# Tuning a nanobody against a Christensenella HTH protein

Our target is an HTH cro/C1-type domain-containing protein from Christensenella.

The target sequence: MVMKKFKLLRLKMYDQDITQEDIAQHIANVLNNTCSISHISDLFNGRSSWRMDEAYAVLDLLKVPHSELHKYFPKDGERSCFVQI

The starting nanobody, numbered sequentially along the chain: QVQLQESGGGLVQAGGSLRLSCAVSGILPSDSVRYWYRQAPGKQRELVAIIFRNGVINYADSAKGRFTISRDNTKNTVYLQMDNLKPEDTAVYYCNARERNVYYWGQGTQVTVSS

Structure prediction before any mutation:
């Protein structure tokens, strides 16, 4: 069984119909730089680390309070696997 | 069936303004992400603006500060207010609605900005 990193974040995106492409566009829009889809893929798969400004931008898109950062962006993207699921 | 119909395009002098409309039927505003794209002759289609289901708005760099996307949910209509128009804004403008992985496109409206 393959567990994906950032499961709570992915579920929130699915619920709001927000794609990784939308995330890339939003980060580029807010931070006034480029954000490729390959960079986003690297972040979601743990090949690169999220910067704090990127993570806050994502929370803003999802209308999630910044105080909940650690729930959506746990250290090292910990797989949020519930043992009994 | 889902239908999108753009209107409001035309010829305008540089520095002028236009307001585009996109009347949508067959899909609810709360169920879809709405986009404006444009395509100039010989160029690839490019994003102009997005309004997400939750009301968050993004703009491409070329649109920031000059264009405003808005939505009237009671009319199921999306607008693009375009101010301080420049010749490089000349393009066919398309509205688009996305519900999950299904995309619905309008036929486009021509905007021509003369210098």
């Amino acid at each position: 069984m393959v567990m994906k990193k950032f499961k709570l974040l992915r579920l929130k995106m699915y619920d709001q119909d927000i794609t990784q492409e939308d995330i890339a566009q939003h980060i580029a829009n807010v931070l006034n730089n480029t954000c490729s889809i390959s960079h986003i893929s690297d972040l979601f798969n743990g090949r690169s680390s999220w910067r704090m400004d990127e993570a806050y931008a994502v929370l803003d898109l999802l209308k999630v309070p910044h105080s909940e950062l650690h729930k959506y962006f746990p250290k090292d993207g910990e797989r949020s696997c519930f043992v009994q699921i | 069936q889902v239908q999108l119909q753009e209107s409001g395009g035309g010829l305008v002098q540089a520095g002028g303004s236009l307001r585009l409309s996109c009347a949508v039927s067959g899909i609810l505003p709360s169920d879809s992400v709405r986009y404006w794209y444009r395509q100039a002759p010989g160029k690839q289609r490019e994003l102009v603006a997005i309004i997400f289901r939750n009301g968050v708005i993004n703009y491409a760099d070329s649109a920031k500060g000059r264009f405003t996307i808005s939505r009237d949910n009671t009319k199921n209509t999306v607008y693009l207010q375009m101010d301080n128009l420049k010749p490089e804004d000349t393009a066919v403008y398309y509205c688009n609605a996305r519900e999950r992985n299904v995309y619905y496109w309008g036929q486009g409206t021509q905007v021509t900005v003369s210098s």

Every structure and binding effect here is computed, and none is measured.

## 1. Y59L

Per the model, Y59L moves binding upward from the starting design. This CDR2 position hydrogen-bonds to target N29 through its backbone, and leucine does so just as tyrosine does, so the contacts don't explain the gain. This mutant becomes our reference, the best design so far, on which we build.

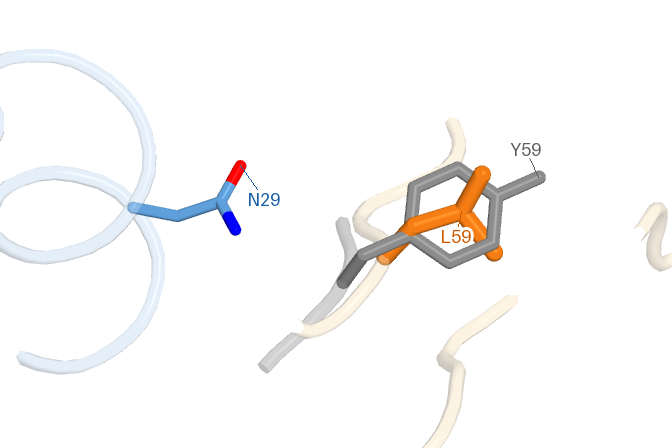
Y59L beside target N29, with the old side chain gray, the new one orange and target residues blue. Here and below, any dashes link polar atoms that lie close in one sampled model; a bond that most other predictions lack is treated as absent in the text.

## 2. I50K/F52L

Modeling suggests that with I50K/F52L, both in CDR2, the binder loses affinity. Lysine, where isoleucine only grazes target Q25, hydrogen-bonds to it and forms a salt bridge with target D22. But leucine trades the ring's packing on target D22 and L61 for target I18, and binder Y35 loses its hydrogen bond to that aspartate. The losses seem to outweigh the new bridge, and the reference stays.

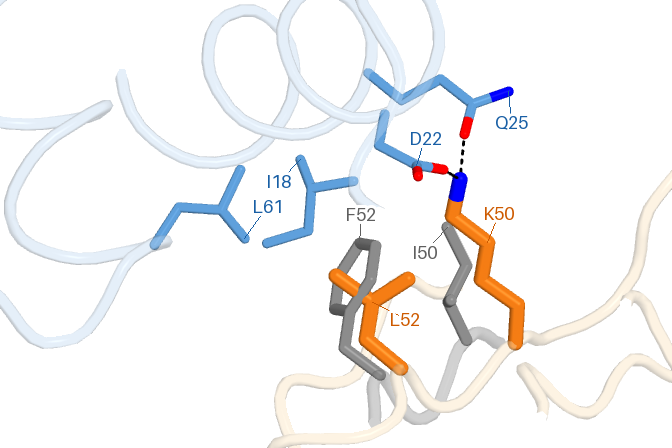
I50K/F52L with target I18, D22, Q25 and L61.

## 3. I50L/R98I

I50L/R98I is predicted to be a much weaker binder than the reference. Position 50 only brushes target Q25 either way, so look at CDR3. Binder R98 makes salt bridges with target D17 and D22 and a hydrogen bond to the D17 backbone. Isoleucine can supply none of that, which makes it the likelier culprit. We keep neither swap.

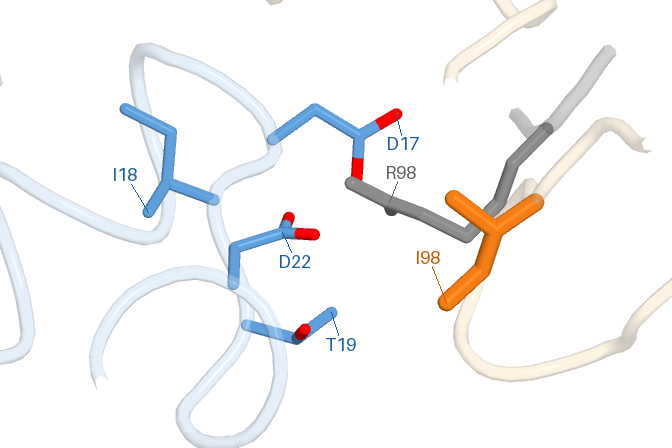
R98I with target D17, I18, T19 and D22.

## 4. N54T/V56Y

From what the model says, N54T/V56Y likely diminishes binding a great deal. In the reference's CDR2, N54 hydrogen-bonds to target Q16, L61 and K63, while V56 rests against the last two. Tyrosine may be too bulky there, but the mutant has no reliable docked structure, so that is a guess. The reference stands.

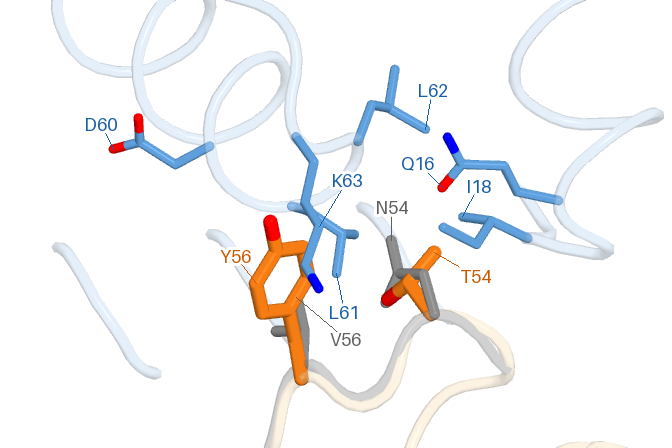
N54T/V56Y laid onto the reference's pose, near target Q16, L61, L62 and K63.

## 5. F52Y/R53K

With F52Y/R53K, computed binding moves downward. Tyrosine keeps the ring against target D22 and L61 and adds target I18. Next door in CDR2, lysine gives up arginine's hydrogen bond to the target D15 backbone and makes only glancing contact. Binder N58 also slips off target N29. We can't divide the blame, and we set the pair aside.

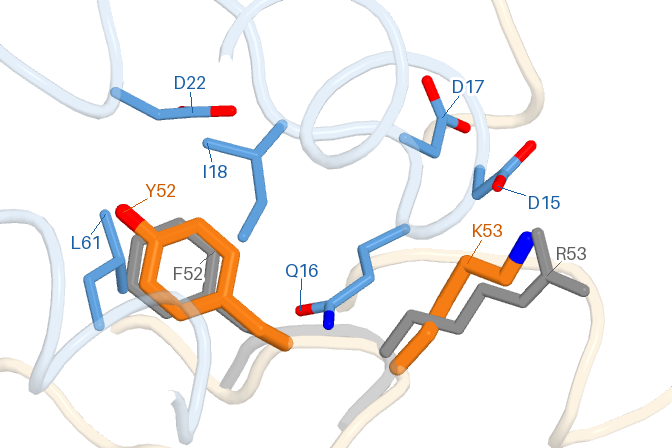
F52Y/R53K with target D15, Q16, D17, I18, D22 and L61.

## 6. F52Y/N54T

With F52Y/N54T, modeling suggests the binder gains affinity. Tyrosine again adds target I18 to its packing. Threonine drops asparagine's hydrogen bonds to target Q16 and K63, keeps the one to the target L61 backbone, and nestles against target Q16, L62 and K63. Binder N58 also gains a hydrogen bond to target N29.

Notice that each swap has already appeared in a losing mutant, so company matters. A snugger fit may explain the gain, though neither swap can claim it alone. This is our new reference.

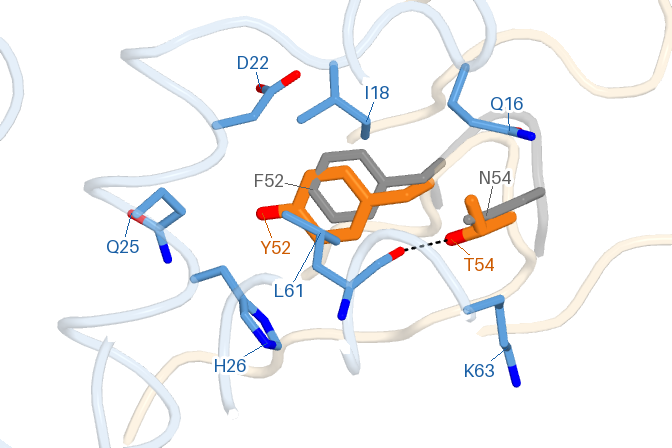
F52Y/N54T with target Q16, I18, D22, L61 and K63.

## 7. I50Y/N58E

I50Y/N58E comes out as a far weaker binder in the model. In the reference, I50 now packs against target Q25, and N58, also in CDR2, hydrogen-bonds to target H26 and N29. A large ring could crowd the first site, and glutamate lacks asparagine's hydrogen-bond donor. With no trustworthy pose, both ideas remain speculation, and the reference is unchanged.

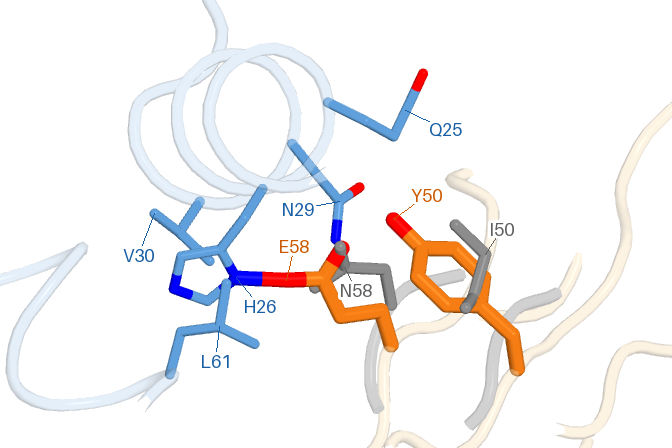
I50Y/N58E near target Q25, H26 and N29.

## 8. P29S

P29S, the model says, likely has little or no effect on binding. Neither proline nor serine at this CDR1 position makes lasting contact with the target, which fits the flat result. Proline stays.

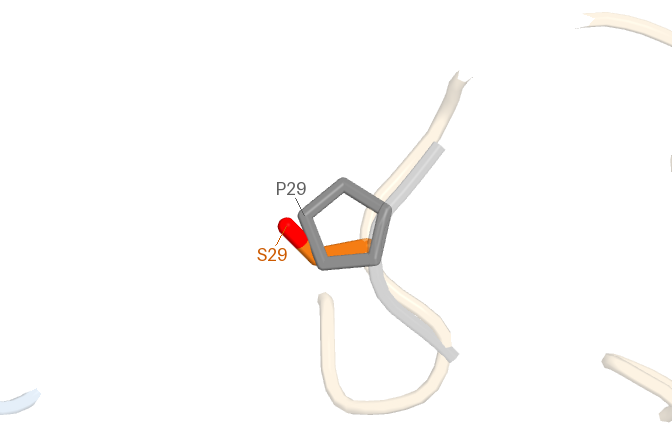
P29S, with no target residue close enough to draw.

## 9. I50S/L59I

After I50S/L59I, predicted binding moves sharply downward. Position 59 keeps its backbone hydrogen bond to target N29, but little serine loses isoleucine's packing on target Q25. The changes spread: binder R98 loses its salt bridge to target D22, and binder N58 its hydrogen bond to target N29. Binder R34 picks up target D17, apparently too little to compensate. We stay with the reference.

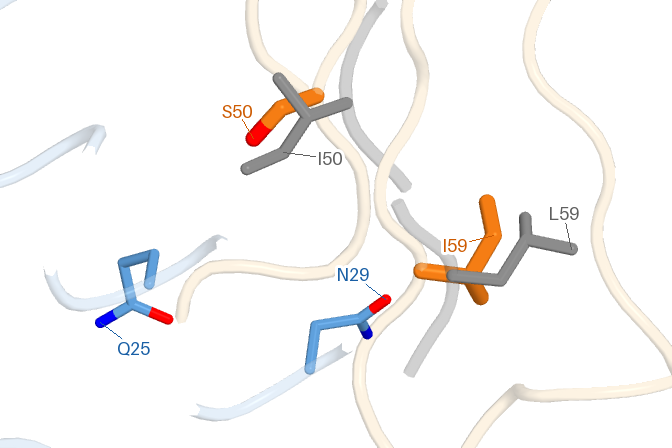
I50S/L59I with target Q25 and N29.

## 10. Y35R/R53K

Modeling suggests that Y35R/R53K gains affinity for the target. In CDR1, tyrosine's hydrogen bond to target D22 becomes a salt bridge from arginine, while position 53 leans on target Q16 before and after. A second positive charge on that aspartate is the natural explanation, although we haven't seen Y35R alone. Both swaps go into the reference.

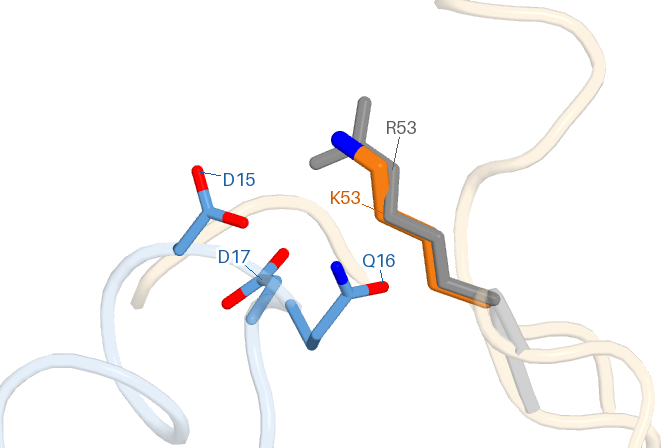
R53K with target D15, Q16 and D17.

## 11. V56L/N58I

V56L/N58I is expected to bind much more weakly than the reference. Leucine holds on to target L61 but loses valine's contact with target K63. Isoleucine has no polar group to replace asparagine's hydrogen bonds to target H26 and N29, and hardly reaches either. Binder T54 also loses its bond to the target L61 backbone. The whole CDR2 fit seems disturbed, and we drop both swaps.

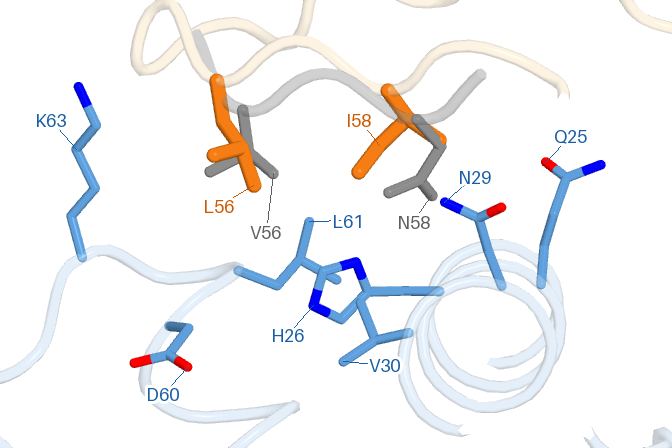
V56L/N58I with target H26, N29, L61 and K63.

## 12. L59F/R98K

By the model's account, L59F/R98K likely weakens binding severely. Phenylalanine preserves the backbone bond to target N29. Lysine preserves the positive charge and the bond to the target D17 backbone, yet makes neither of arginine's salt bridges. Binder K53 now pairs with target D17, but binder E99 sits near it too, like charge against like. Charge alone may not suffice at 98; arginine's longer, forked tip probably matters. The reference holds.

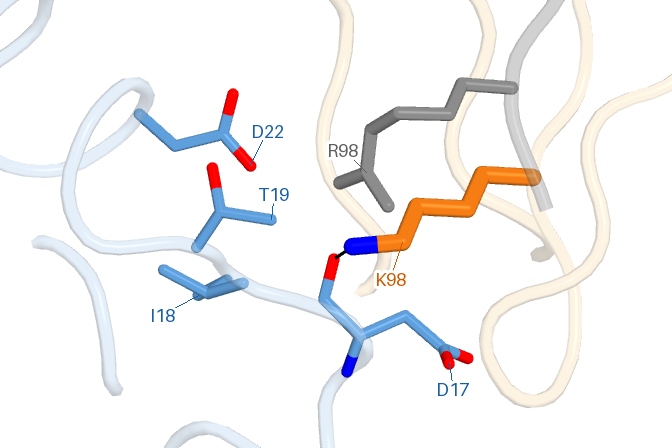
R98K with target D17, I18, T19 and D22.

## 13. K53R/R100G

Per the model, K53R/R100G moves binding downward. Binder R100, in CDR3, packs on target Y14 and D17, hydrogen-bonds to the former's backbone and forms a salt bridge with the latter. Glycine retains only a backbone bond to target D17. Arginine at 53 adds packing on that aspartate, so the missing side chain at 100 is the more plausible cause. Neither swap stays.

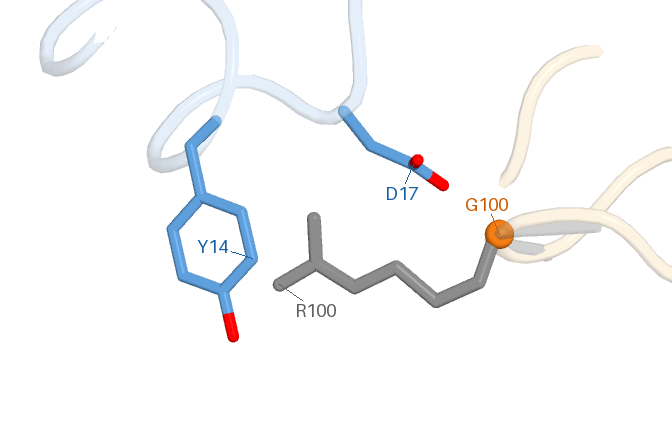
R100G with target Y14 and D17.

## 14. T54D/N58T

With T54D/N58T, modeling suggests a large loss of affinity. Aspartate puts a negative charge where threonine lies against target Q16 and L62, and threonine at 58 may be too short to bridge target H26 and N29 as asparagine does. The model finds no convincing pose in which to check either idea, and we keep the reference.

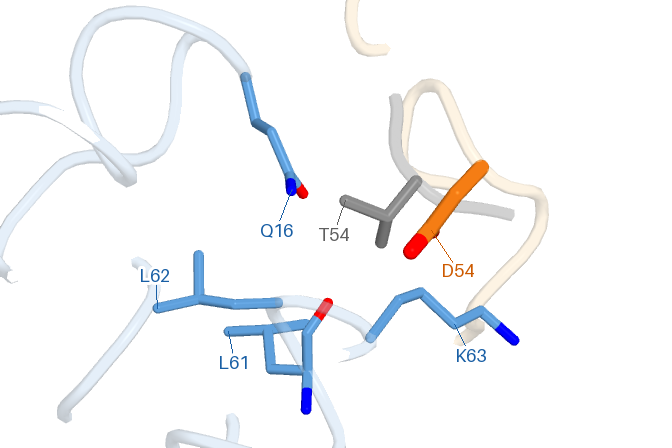
T54D near target Q16, L61, L62 and K63.

## 15. R98L

R98L is a far weaker binder by prediction, and this time the swap is isolated. Leucine touches target D17 but loses the backbone hydrogen bond and the salt bridges to target D17 and D22. Binder K53 again pairs with target D17, without rescuing the mutant. These acids appear to need a charged partner at 98, so arginine stays.

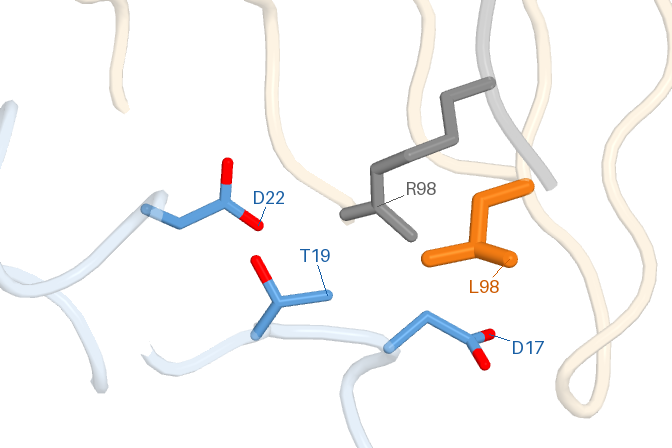
R98L with target D17, T19 and D22.

## 16. R98F

From what the model says, R98F likely diminishes binding greatly. The ring lies against target D17 and T19 but replaces none of arginine's polar bonds, and binder R100 loses its packing on target Y14. Bulk seems no substitute for well-placed charge, and we keep R98.

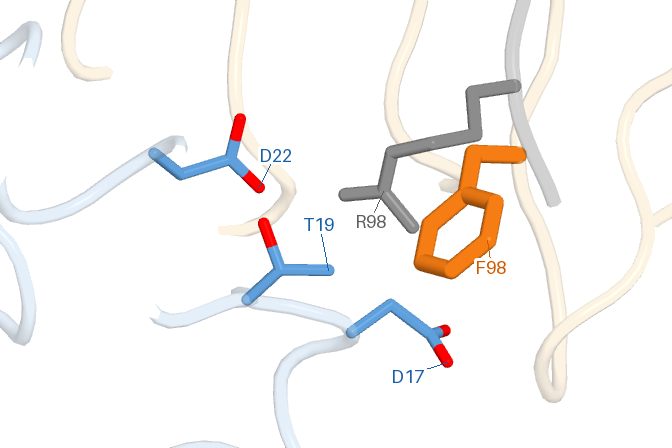
R98F with target D17, T19 and D22.

## What this target wants

Our best design is mutant 10, which carries Y35R/F52Y/R53K/N54T/Y59L. It has a confidently modelled interface and is predicted to bind far better than the start.

Its sequence: QVQLQESGGGLVQAGGSLRLSCAVSGILPSDSVRRWYRQAPGKQRELVAIIYKTGVINLADSAKGRFTISRDNTKNTVYLQMDNLKPEDTAVYYCNARERNVYYWGQGTQVTVSS

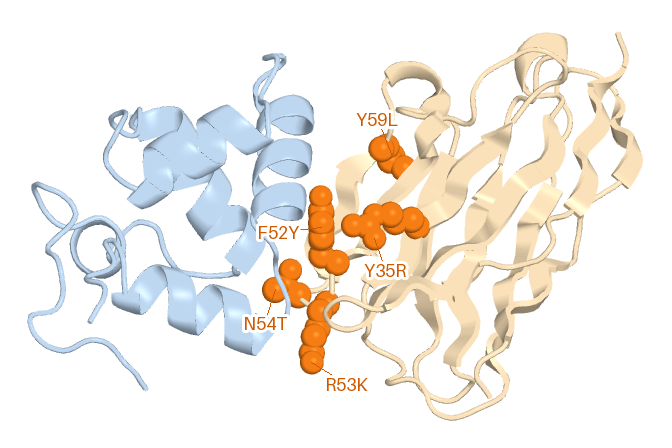
The final complex, with the target pale blue, the binder pale orange and side chains that differ from the start as orange spheres.

So what do the predictions favor? First, arginines facing the acidic patch at target D17 and D22. Binder R98 spans both and has the firmest evidence, since every replacement fares much worse. Binder R35 and R100 flank it, though their support comes from paired swaps.

Second, a close-fitting CDR2. The predictions favor a ring at binder 52 over target I18, D22 and L61, compact T54 and V56 along target L61 to K63, I50 against target Q25, and the amide of N58 for target H26 and N29. Binder 59 bonds through its backbone, with leucine preferred to tyrosine for reasons the contacts don't reveal.

And what do they warn against? Avoid hydrophobic residues at binder 98, and don't assume lysine can stand in for arginine. Be wary of removing the side chain at 100, enlarging 56, or altering 50 or 58, remembering that those swaps are only ever seen in pairs.